# A nanobody against a MEKHLA domain protein

The target is a MEKHLA domain-containing protein from Betaproteobacteria.

Target sequence: MQLPAAEFLLRQSALICSSYAHWTGRQLLQGEMGDIVHRLFEADFAVLSHDTRPEPVFNYANRAAMRLFGMNWDEITRLPSRHSAEPMLQEERAGFLERVAAYGYVDDYSGVRIARDGSKFMIVNATVWNLVDGDGMYYGQAALIPQWRRL

Starting nanobody: QVQLQESGGGLVMTGGSLRLSCAVSGRTDSVKTVAWFRQAPGKEREFVSGMYLKNGKTYSADSVKDRFTISRDKTKNTVYLQMNSLKPEDTAVYYCAAARVAYNLRYLSSEFMAYWGQGTQVTVSS

Co-folded model of the target and the binder:
């Protein structure tokens, strides 16, 4: 994962934003499109993404996400995504996967997440979407977490 | 608005060959991957072979990679599965499936597919 940091951040930030618009028809960042790396990183909402491995590992988190999980960049980009969450019920997981396959994203997702110190929080009204380039090639998934509650 | 229609299944002797077809119709520009899955009685549906439609790259499961070949006729919007050296353990219902995203073919699973055909039976007798 040691691509030049600026190049990776530019590509990953662009994928996150363009894929969000592609699937949802909505813009993740409002207003002018300049400097998307900085604007996404400093956004008031939390954003993460993970890679394409069979057991995905996070490869991006903005400042809000790092603060939310209590992890720095090195810690969160070494974390398998399954370790950050309580497991879904089998039926709930199946429904989630069906919606992502059919629509490319899921809205209004809620669930329990686990911070570095073991504390739990509920993410609310989250969106999860597939990351794709212009050819439809898969690069992982991203999540938008606009709200949360400490438990 | 993507329809998948399989054909070409049937009964064949061990060591024989069959060619399955999957006709893809409807909003075909939204389809990025076509794959074949199979389900034997009492077993889970499993990946057999898949193809990226844009560049023609393919991947087949280890159990079939030296015997089965996925291919495409772009002019007919049809994807094929050529099955050679068939064994009784290849007996299953074979499904054509399509995804709207070009997932990594090596890890493709049924949960990623948006569209499914109705399946075609392949029976390999000894």
């Amino acid at each position: 994962m040691q691509l030049p940091a600026a190049e990776f951040l530019l590509r990953q930030s662009a994928l996150i934003c363009s894929s969000y618009a592609h699937w949802t028809g909505r813009q993740l960042l409002q207003g002018e499109m300049g400097d998307i790396v900085h604007r996404l990183f400093e956004a008031d909402f939390a954003v993460l993404s993970h890679d394409t491995r069979p057991e995905p590992v996070f490869n991006y988190a903005n400042r809000a996400a790092m603060r939310l999980f209590g992890m720095n960049w090195d810690e969160i980009t070494r974390l398998p995504s399954r370790h950050s969450a309580e497991p879904m019920l089998q039926e709930e997981r199946a429904g989630f996967l069906e919606r992502v396959a059919a629509y490319g994203y899921v809205d209004d997702y809620s669930g329990v997440r686990i911070a570095r110190d073991g504390s739990k929080f509920m993410i609310v009204n989250a969106t999860v979407w597939n990351l794709v380039d212009g050819d439809g090639m898969y690069y992982g998934q991203a999540a938008l977490i606009p709200q949360w509650r400490r438990l | 608005q993507v329809q998948l229609q399989e054909s070409g299944g049937g009964l064949v002797m061990t060591g024989g060959s069959l060619r399955l077809s999957c006709a893809v119709s409807g909003r075909t520009d939204s389809v990025k991957t076509v794959a074949w899955f199979r389900q034997a009685p009492g077993k889970e549906r499993e990946f057999v072979s898949g193809m990226y439609l844009k560049n023609g790259k393919t991947y087949s499961a280890d159990s079939v990679k030296d015997r089965f070949t996925i291919s495409r006729d772009k002019t007919k919007n049809t994807v094929y599965l050529q099955m050679n050296s068939l064994k009784p353990e290849d007996t299953a219902v074979y499904y054509c499936a399509a995804a709207r995203v070009a997932y990594n073919l090596r890890y493709l699973s049924s949960e990623f597919m948006a569209y499914w055909g109705q399946g075609t039976q392949v029976t390999v007798s000894s």

The site includes the target's helical residues Trp23, Leu97 and Ala101 to Tyr103, strand residues Asn130 and Val132, and loop residues Pro54 and Asp135 to Tyr138. Numbering is sequential along each chain, without an antibody scheme.

All structures and changes in binding here come from computation, not measurement. Each mutant is compared with the parent sequence, the best design up to that point. Swaps always refer to the nanobody.

## The three binding loops

What does S30I do in CDR1, where Ser30 has no steady contact with the target? The modelled interaction gets stronger, and the mutant becomes the parent sequence. Ile30 makes no steady contact either, so the contacts do not explain the gain.

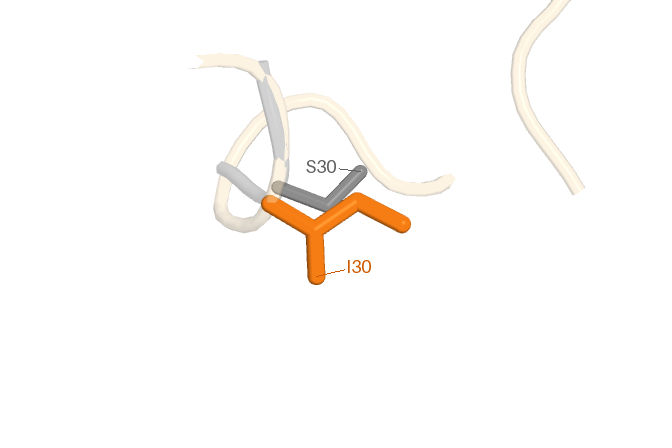
Close-up of S30I, with the old side chain gray and the new one orange; target residues, blue elsewhere, are too distant to be drawn. In every panel, a dashed line is a polar contact in that particular model; only those that persist from model to model count as bonds in the text.

How does Y103W/Y107H fare in CDR3, where Tyr103 hydrogen-bonds to target Asn130 and packs on target Tyr138, and Tyr107 rests on target Pro54? Predicted affinity falls sharply, and the model cannot place the mutant reliably. Tryptophan is bulkier and lacks tyrosine's hydroxyl, which may matter, but either swap could be responsible.

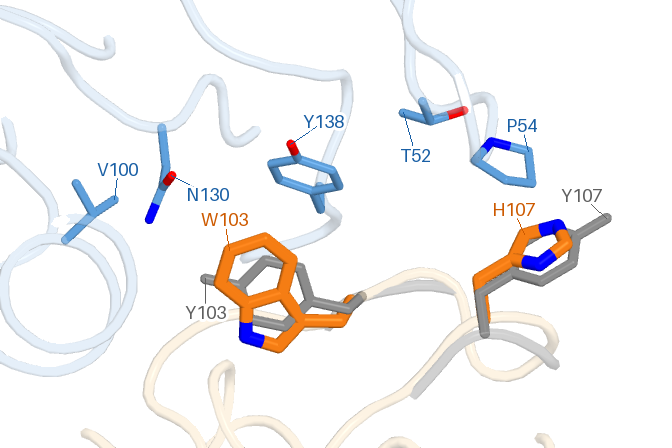
Y103W/Y107H, with target residues including Pro54, Asn130 and Tyr138.

What follows from Y52H/M113F, given that Tyr52 in CDR2 packs on target Met137 and Met113 in CDR3 grazes target Ala101? The pair is predicted to strengthen binding and joins the parent sequence. His52 and Phe113 keep the same contacts, while the nanobody's Ala114 now packs on target Ala101 and Ala102. CDR3 may settle closer to that helix, though neither swap can be credited alone.

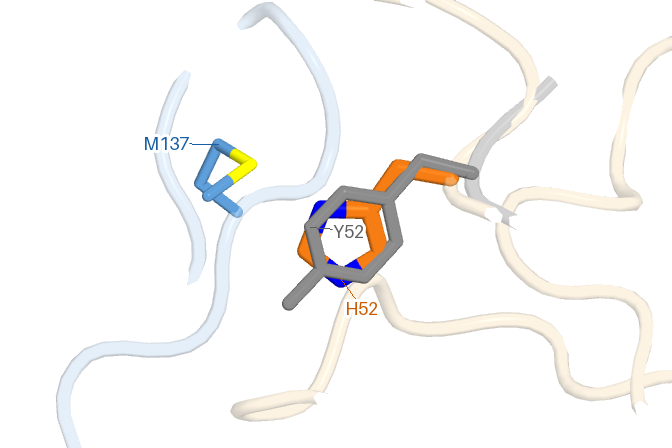
Y52H beside target Met137.

Can Y103F/F113L stand in for Tyr103, with its contacts to target Asn130 and Tyr138, and Phe113, which brushes target Ala101? By the model, this mutant is far less likely to bind, and its position is uncertain. Phenylalanine has no side-chain group to hydrogen-bond with Asn130, a plausible cause, although F113L may contribute.

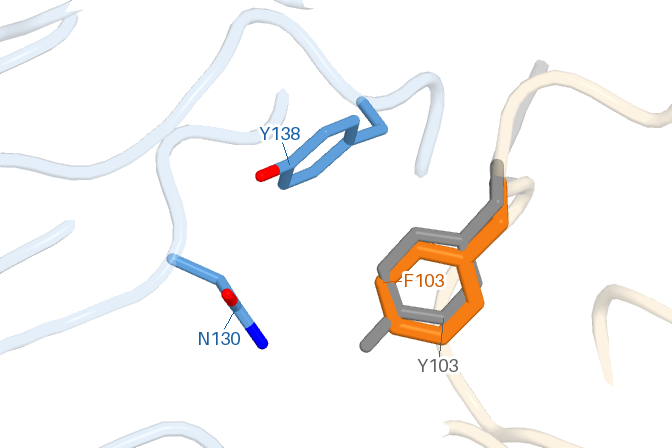
Y103F laid onto the parent's pose, with target Asn130 and Tyr138.

## CDR3 and the surface around target Trp23

Arg100 lies against target Trp23 and hydrogen-bonds to the backbone of target Ala102, so what does R100E do? The modelled interaction gets much weaker. Glu100 holds no steady contact, and the nanobody's Ala114 loses touch with target Ala102. Arginine can donate a hydrogen bond to a backbone carbonyl, whereas the shorter, negative glutamate cannot, which likely accounts for some of the loss.

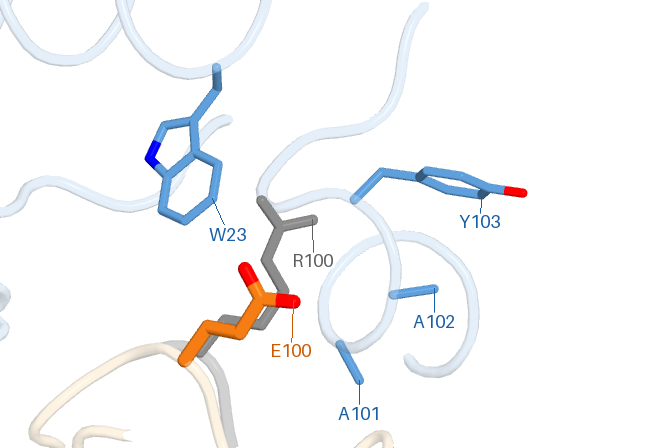
R100E, with target Trp23, Ala101, Ala102 and Tyr103.

What happens with V101A, which trims a valine packed against target Trp23, Asn130, Val132 and Tyr138? Predicted affinity is about unchanged, and the parent sequence stays. The alanine only grazes target Val132, Gly136 and Tyr138, so the valine's packing apparently adds little overall.

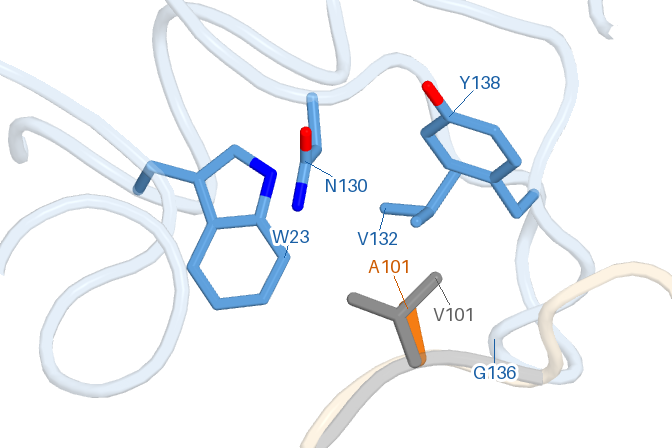
V101A, with target Trp23, Asn130, Val132, Gly136 and Tyr138.

How does R100M/Y107V do, replacing the arginine at target Trp23 and Ala102 and the tyrosine on target Pro54? It is predicted to weaken binding. Met100 packs on target Trp23, Ala102 and Tyr103, and Val107 still meets Pro54. The added packing may not repay the lost hydrogen bond, though the smaller side chain at 107 could also have a cost.

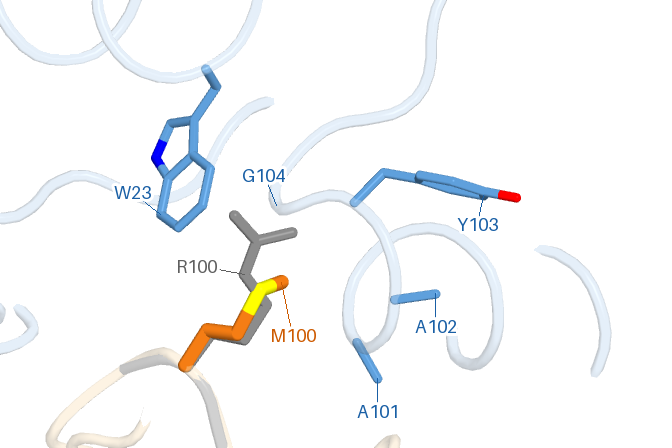
R100M, with target residues including Trp23, Ala102 and Tyr103.

## Contacts around the edge of the site

What about Y107H/F112Y, where Tyr107 sits on target Pro54 and Phe112 only skims target Ala101? The modelled interaction is much the same, and neither swap is kept. Both new rings make the old contacts. Histidine thus seems tolerated at 107, which points to Y103W as the likelier problem in the earlier Y103W/Y107H mutant.

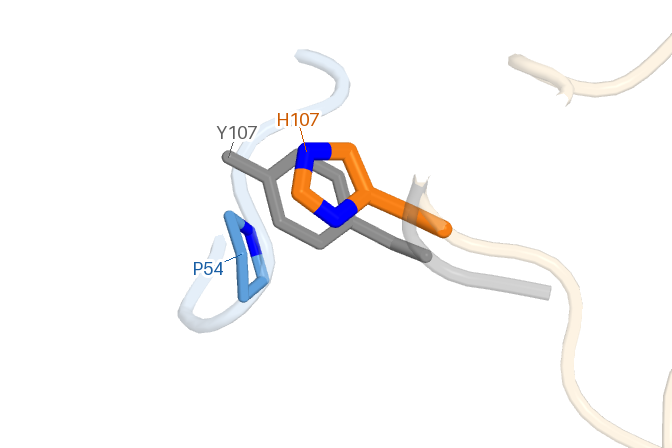
Y107H beside target Pro54.

Lys32 in CDR1 packs on target Gly136; what is the effect of K32T? Predicted affinity drops steeply, and no dependable binding position emerges. Threonine may be too short to reach the target loop, and it removes a positive charge near target Asp135.

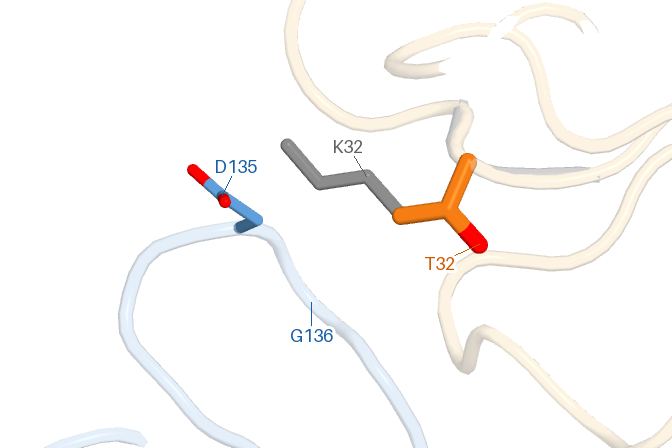
K32T laid onto the parent's pose, with target Asp135 and Gly136.

Glu111 in CDR3 leans on target Leu97, so how does the hydrophobic swap E111I turn out? The mutant is less likely to bind, by the model. Ile111 still packs on Leu97, so the contacts offer no clear reason. Glutamate's polar tip may suit a partly exposed position better.

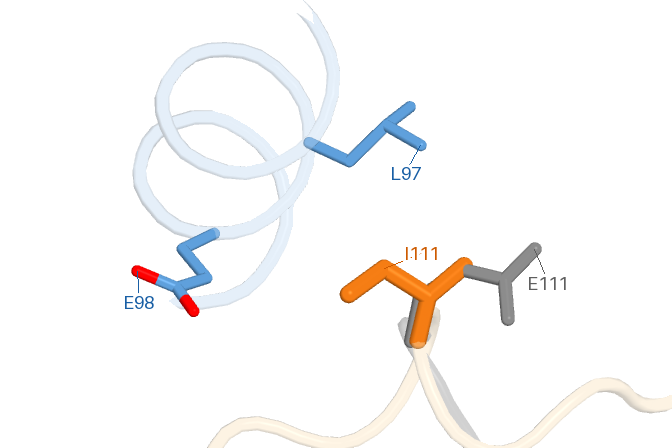
E111I, with target Leu97 and Glu98.

What results when Y107R/E111G replaces the residues resting on target Pro54 and Leu97? The modelled interaction gets weaker. Arg107 keeps the Pro54 contact and adds a hydrogen bond to the backbone of target Thr52, while Gly111 makes only glancing contact with target Leu97 and Ala101. Losing the glutamate may outweigh the new bond, but the two effects are not separated.

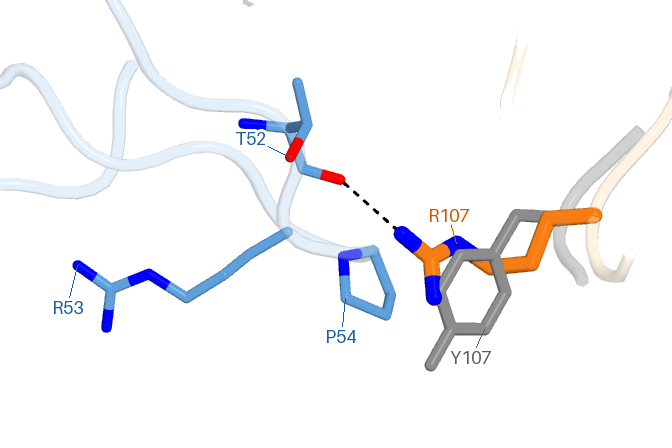
Y107R, with target Thr52, Arg53 and Pro54.

## CDR3 between the target's helices, strand and loop

What does V101F do to the valine nestled among target Trp23, Asn130, Val132 and Tyr138? It is predicted to weaken binding greatly, leaving the model unsure where the nanobody sits. Since alanine is tolerated here, the likely explanation is a space too tight for a phenyl ring.

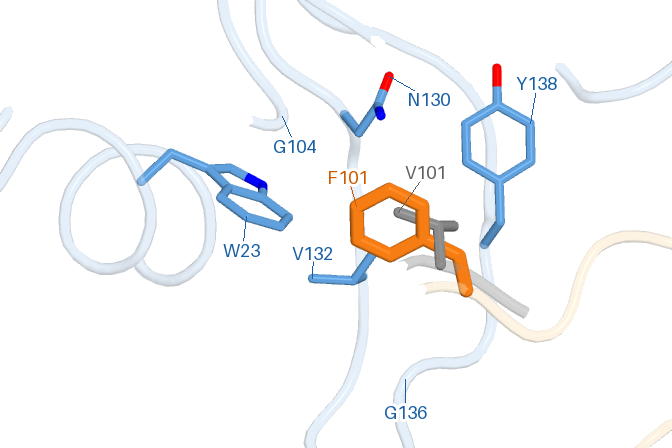
V101F, with target residues including Trp23, Asn130, Val132 and Tyr138.

How does R100D/Y103L fare, changing the residues that hydrogen-bond to target Ala102 and Asn130? Predicted affinity falls a long way, and the mutant cannot be placed with confidence. Neither new side chain can reproduce the old hydrogen bond, so both swaps may contribute.

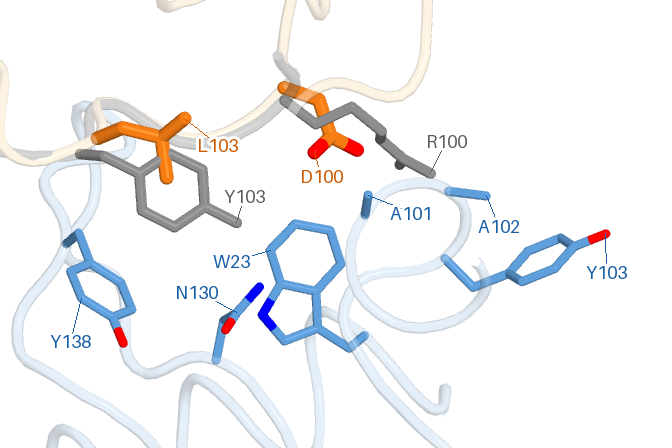
R100D/Y103L laid onto the parent's pose, with target residues including Trp23, Ala102, Asn130 and Tyr138.

What does R100L do on its own, in place of the arginine that meets target Trp23 and Ala102? The modelled interaction gets weaker. Leu100 only brushes target Trp23, Ala101 and Ala102. Taken with the other swaps here, this suggests that arginine's reach and hydrogen bond matter, and that an acidic replacement costs more than a neutral one.

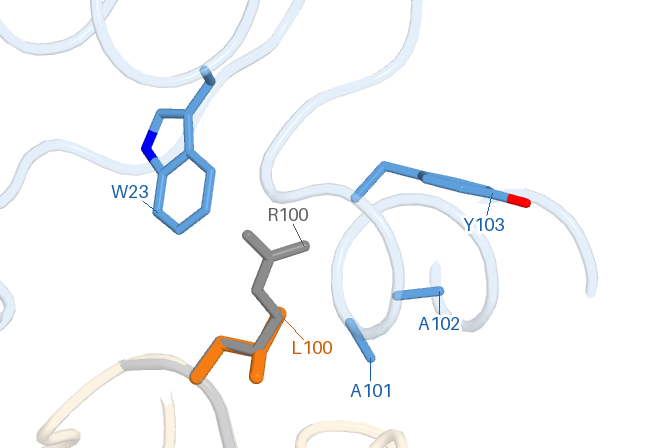
R100L, with target Trp23, Ala101, Ala102 and Tyr103.

What comes of V101A/N104D, which changes the valine beside target Trp23, Asn130, Val132 and Tyr138 along with an asparagine that has no steady contact? Predicted affinity rises, and both swaps enter the parent sequence. The alanine again lightly touches target Val132, Gly136 and Tyr138, and Asp104 makes no lasting contact. V101A alone was neutral, so the gain seems to need N104D, by itself or in combination, for reasons the contacts do not reveal.

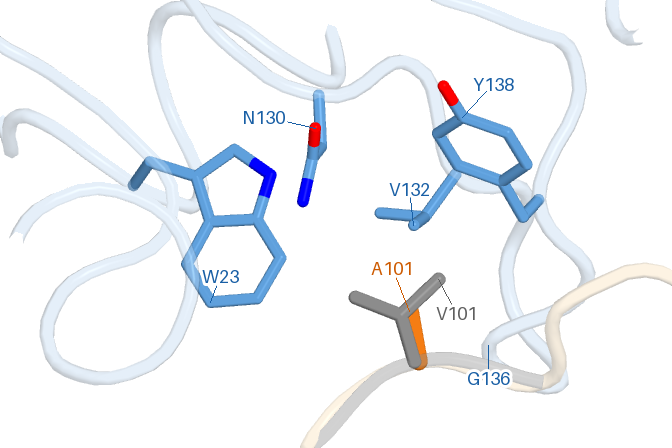
V101A, with target residues including Val132, Gly136 and Tyr138.

The nanobody's Ala102 forms backbone hydrogen bonds with target Gly136 and Tyr138 and packs on target Met137, while Phe113 grazes target Ala101; how does A102S/F113Y do? By the model, it is much less likely to bind. Both new residues keep those contacts, but the nanobody's His52 no longer packs on Met137. An added hydroxyl may disturb the nonpolar fit, though which swap is responsible remains open.

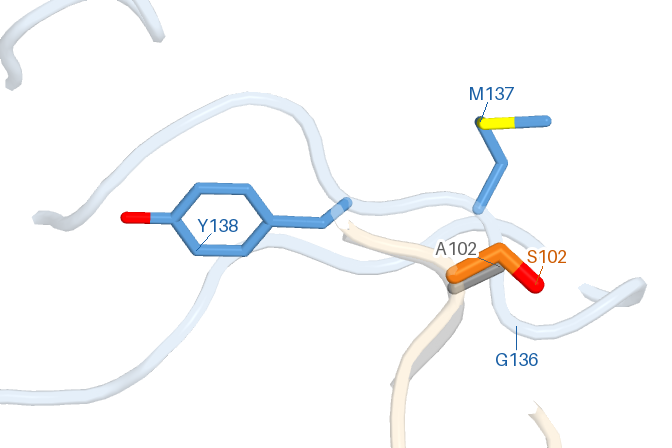
A102S, with target Gly136, Met137 and Tyr138.

## What the target wants

The best design carries S30I/Y52H/V101A/N104D/M113F. Its predicted binding is far stronger than that of the start, and its interface is modelled with confidence.

Final sequence: QVQLQESGGGLVMTGGSLRLSCAVSGRTDIVKTVAWFRQAPGKEREFVSGMHLKNGKTYSADSVKDRFTISRDKTKNTVYLQMNSLKPEDTAVYYCAAARAAYDLRYLSSEFFAYWGQGTQVTVSS

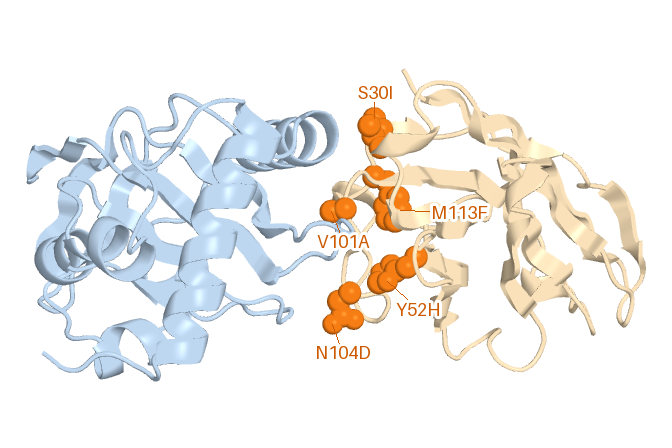
The final complex, with the target pale blue, the nanobody pale orange and the changed side chains as orange spheres.

The predictions favor a binder that grips the target loop from Asp135 to Tyr138. On the nanobody, Ala102 pairs with its backbone, His52 packs on Met137, Lys32 lies against Gly136, and Lys54, which was never varied, forms a salt bridge with Asp135.

They also favor two hydrogen-bonding side chains in CDR3: Arg100, reaching the backbone of target Ala102 beside Trp23, and tyrosine at 103, reaching target Asn130. The latter was only changed in paired swaps, but each lost much predicted affinity. Position 101 should stay small, while 107 appears to accept tyrosine or histidine against target Pro54. Glu111 is preferred at target Leu97, and Ala114 adds packing on the target's helix. Ile30 and Asp104 accompany predicted gains without steady contacts of their own.

The modelled results argue against acidic or purely hydrophobic residues at 100, a bulky ring at 101, threonine at 32, isoleucine at 111, and adding hydroxyls at 102 and 113 together.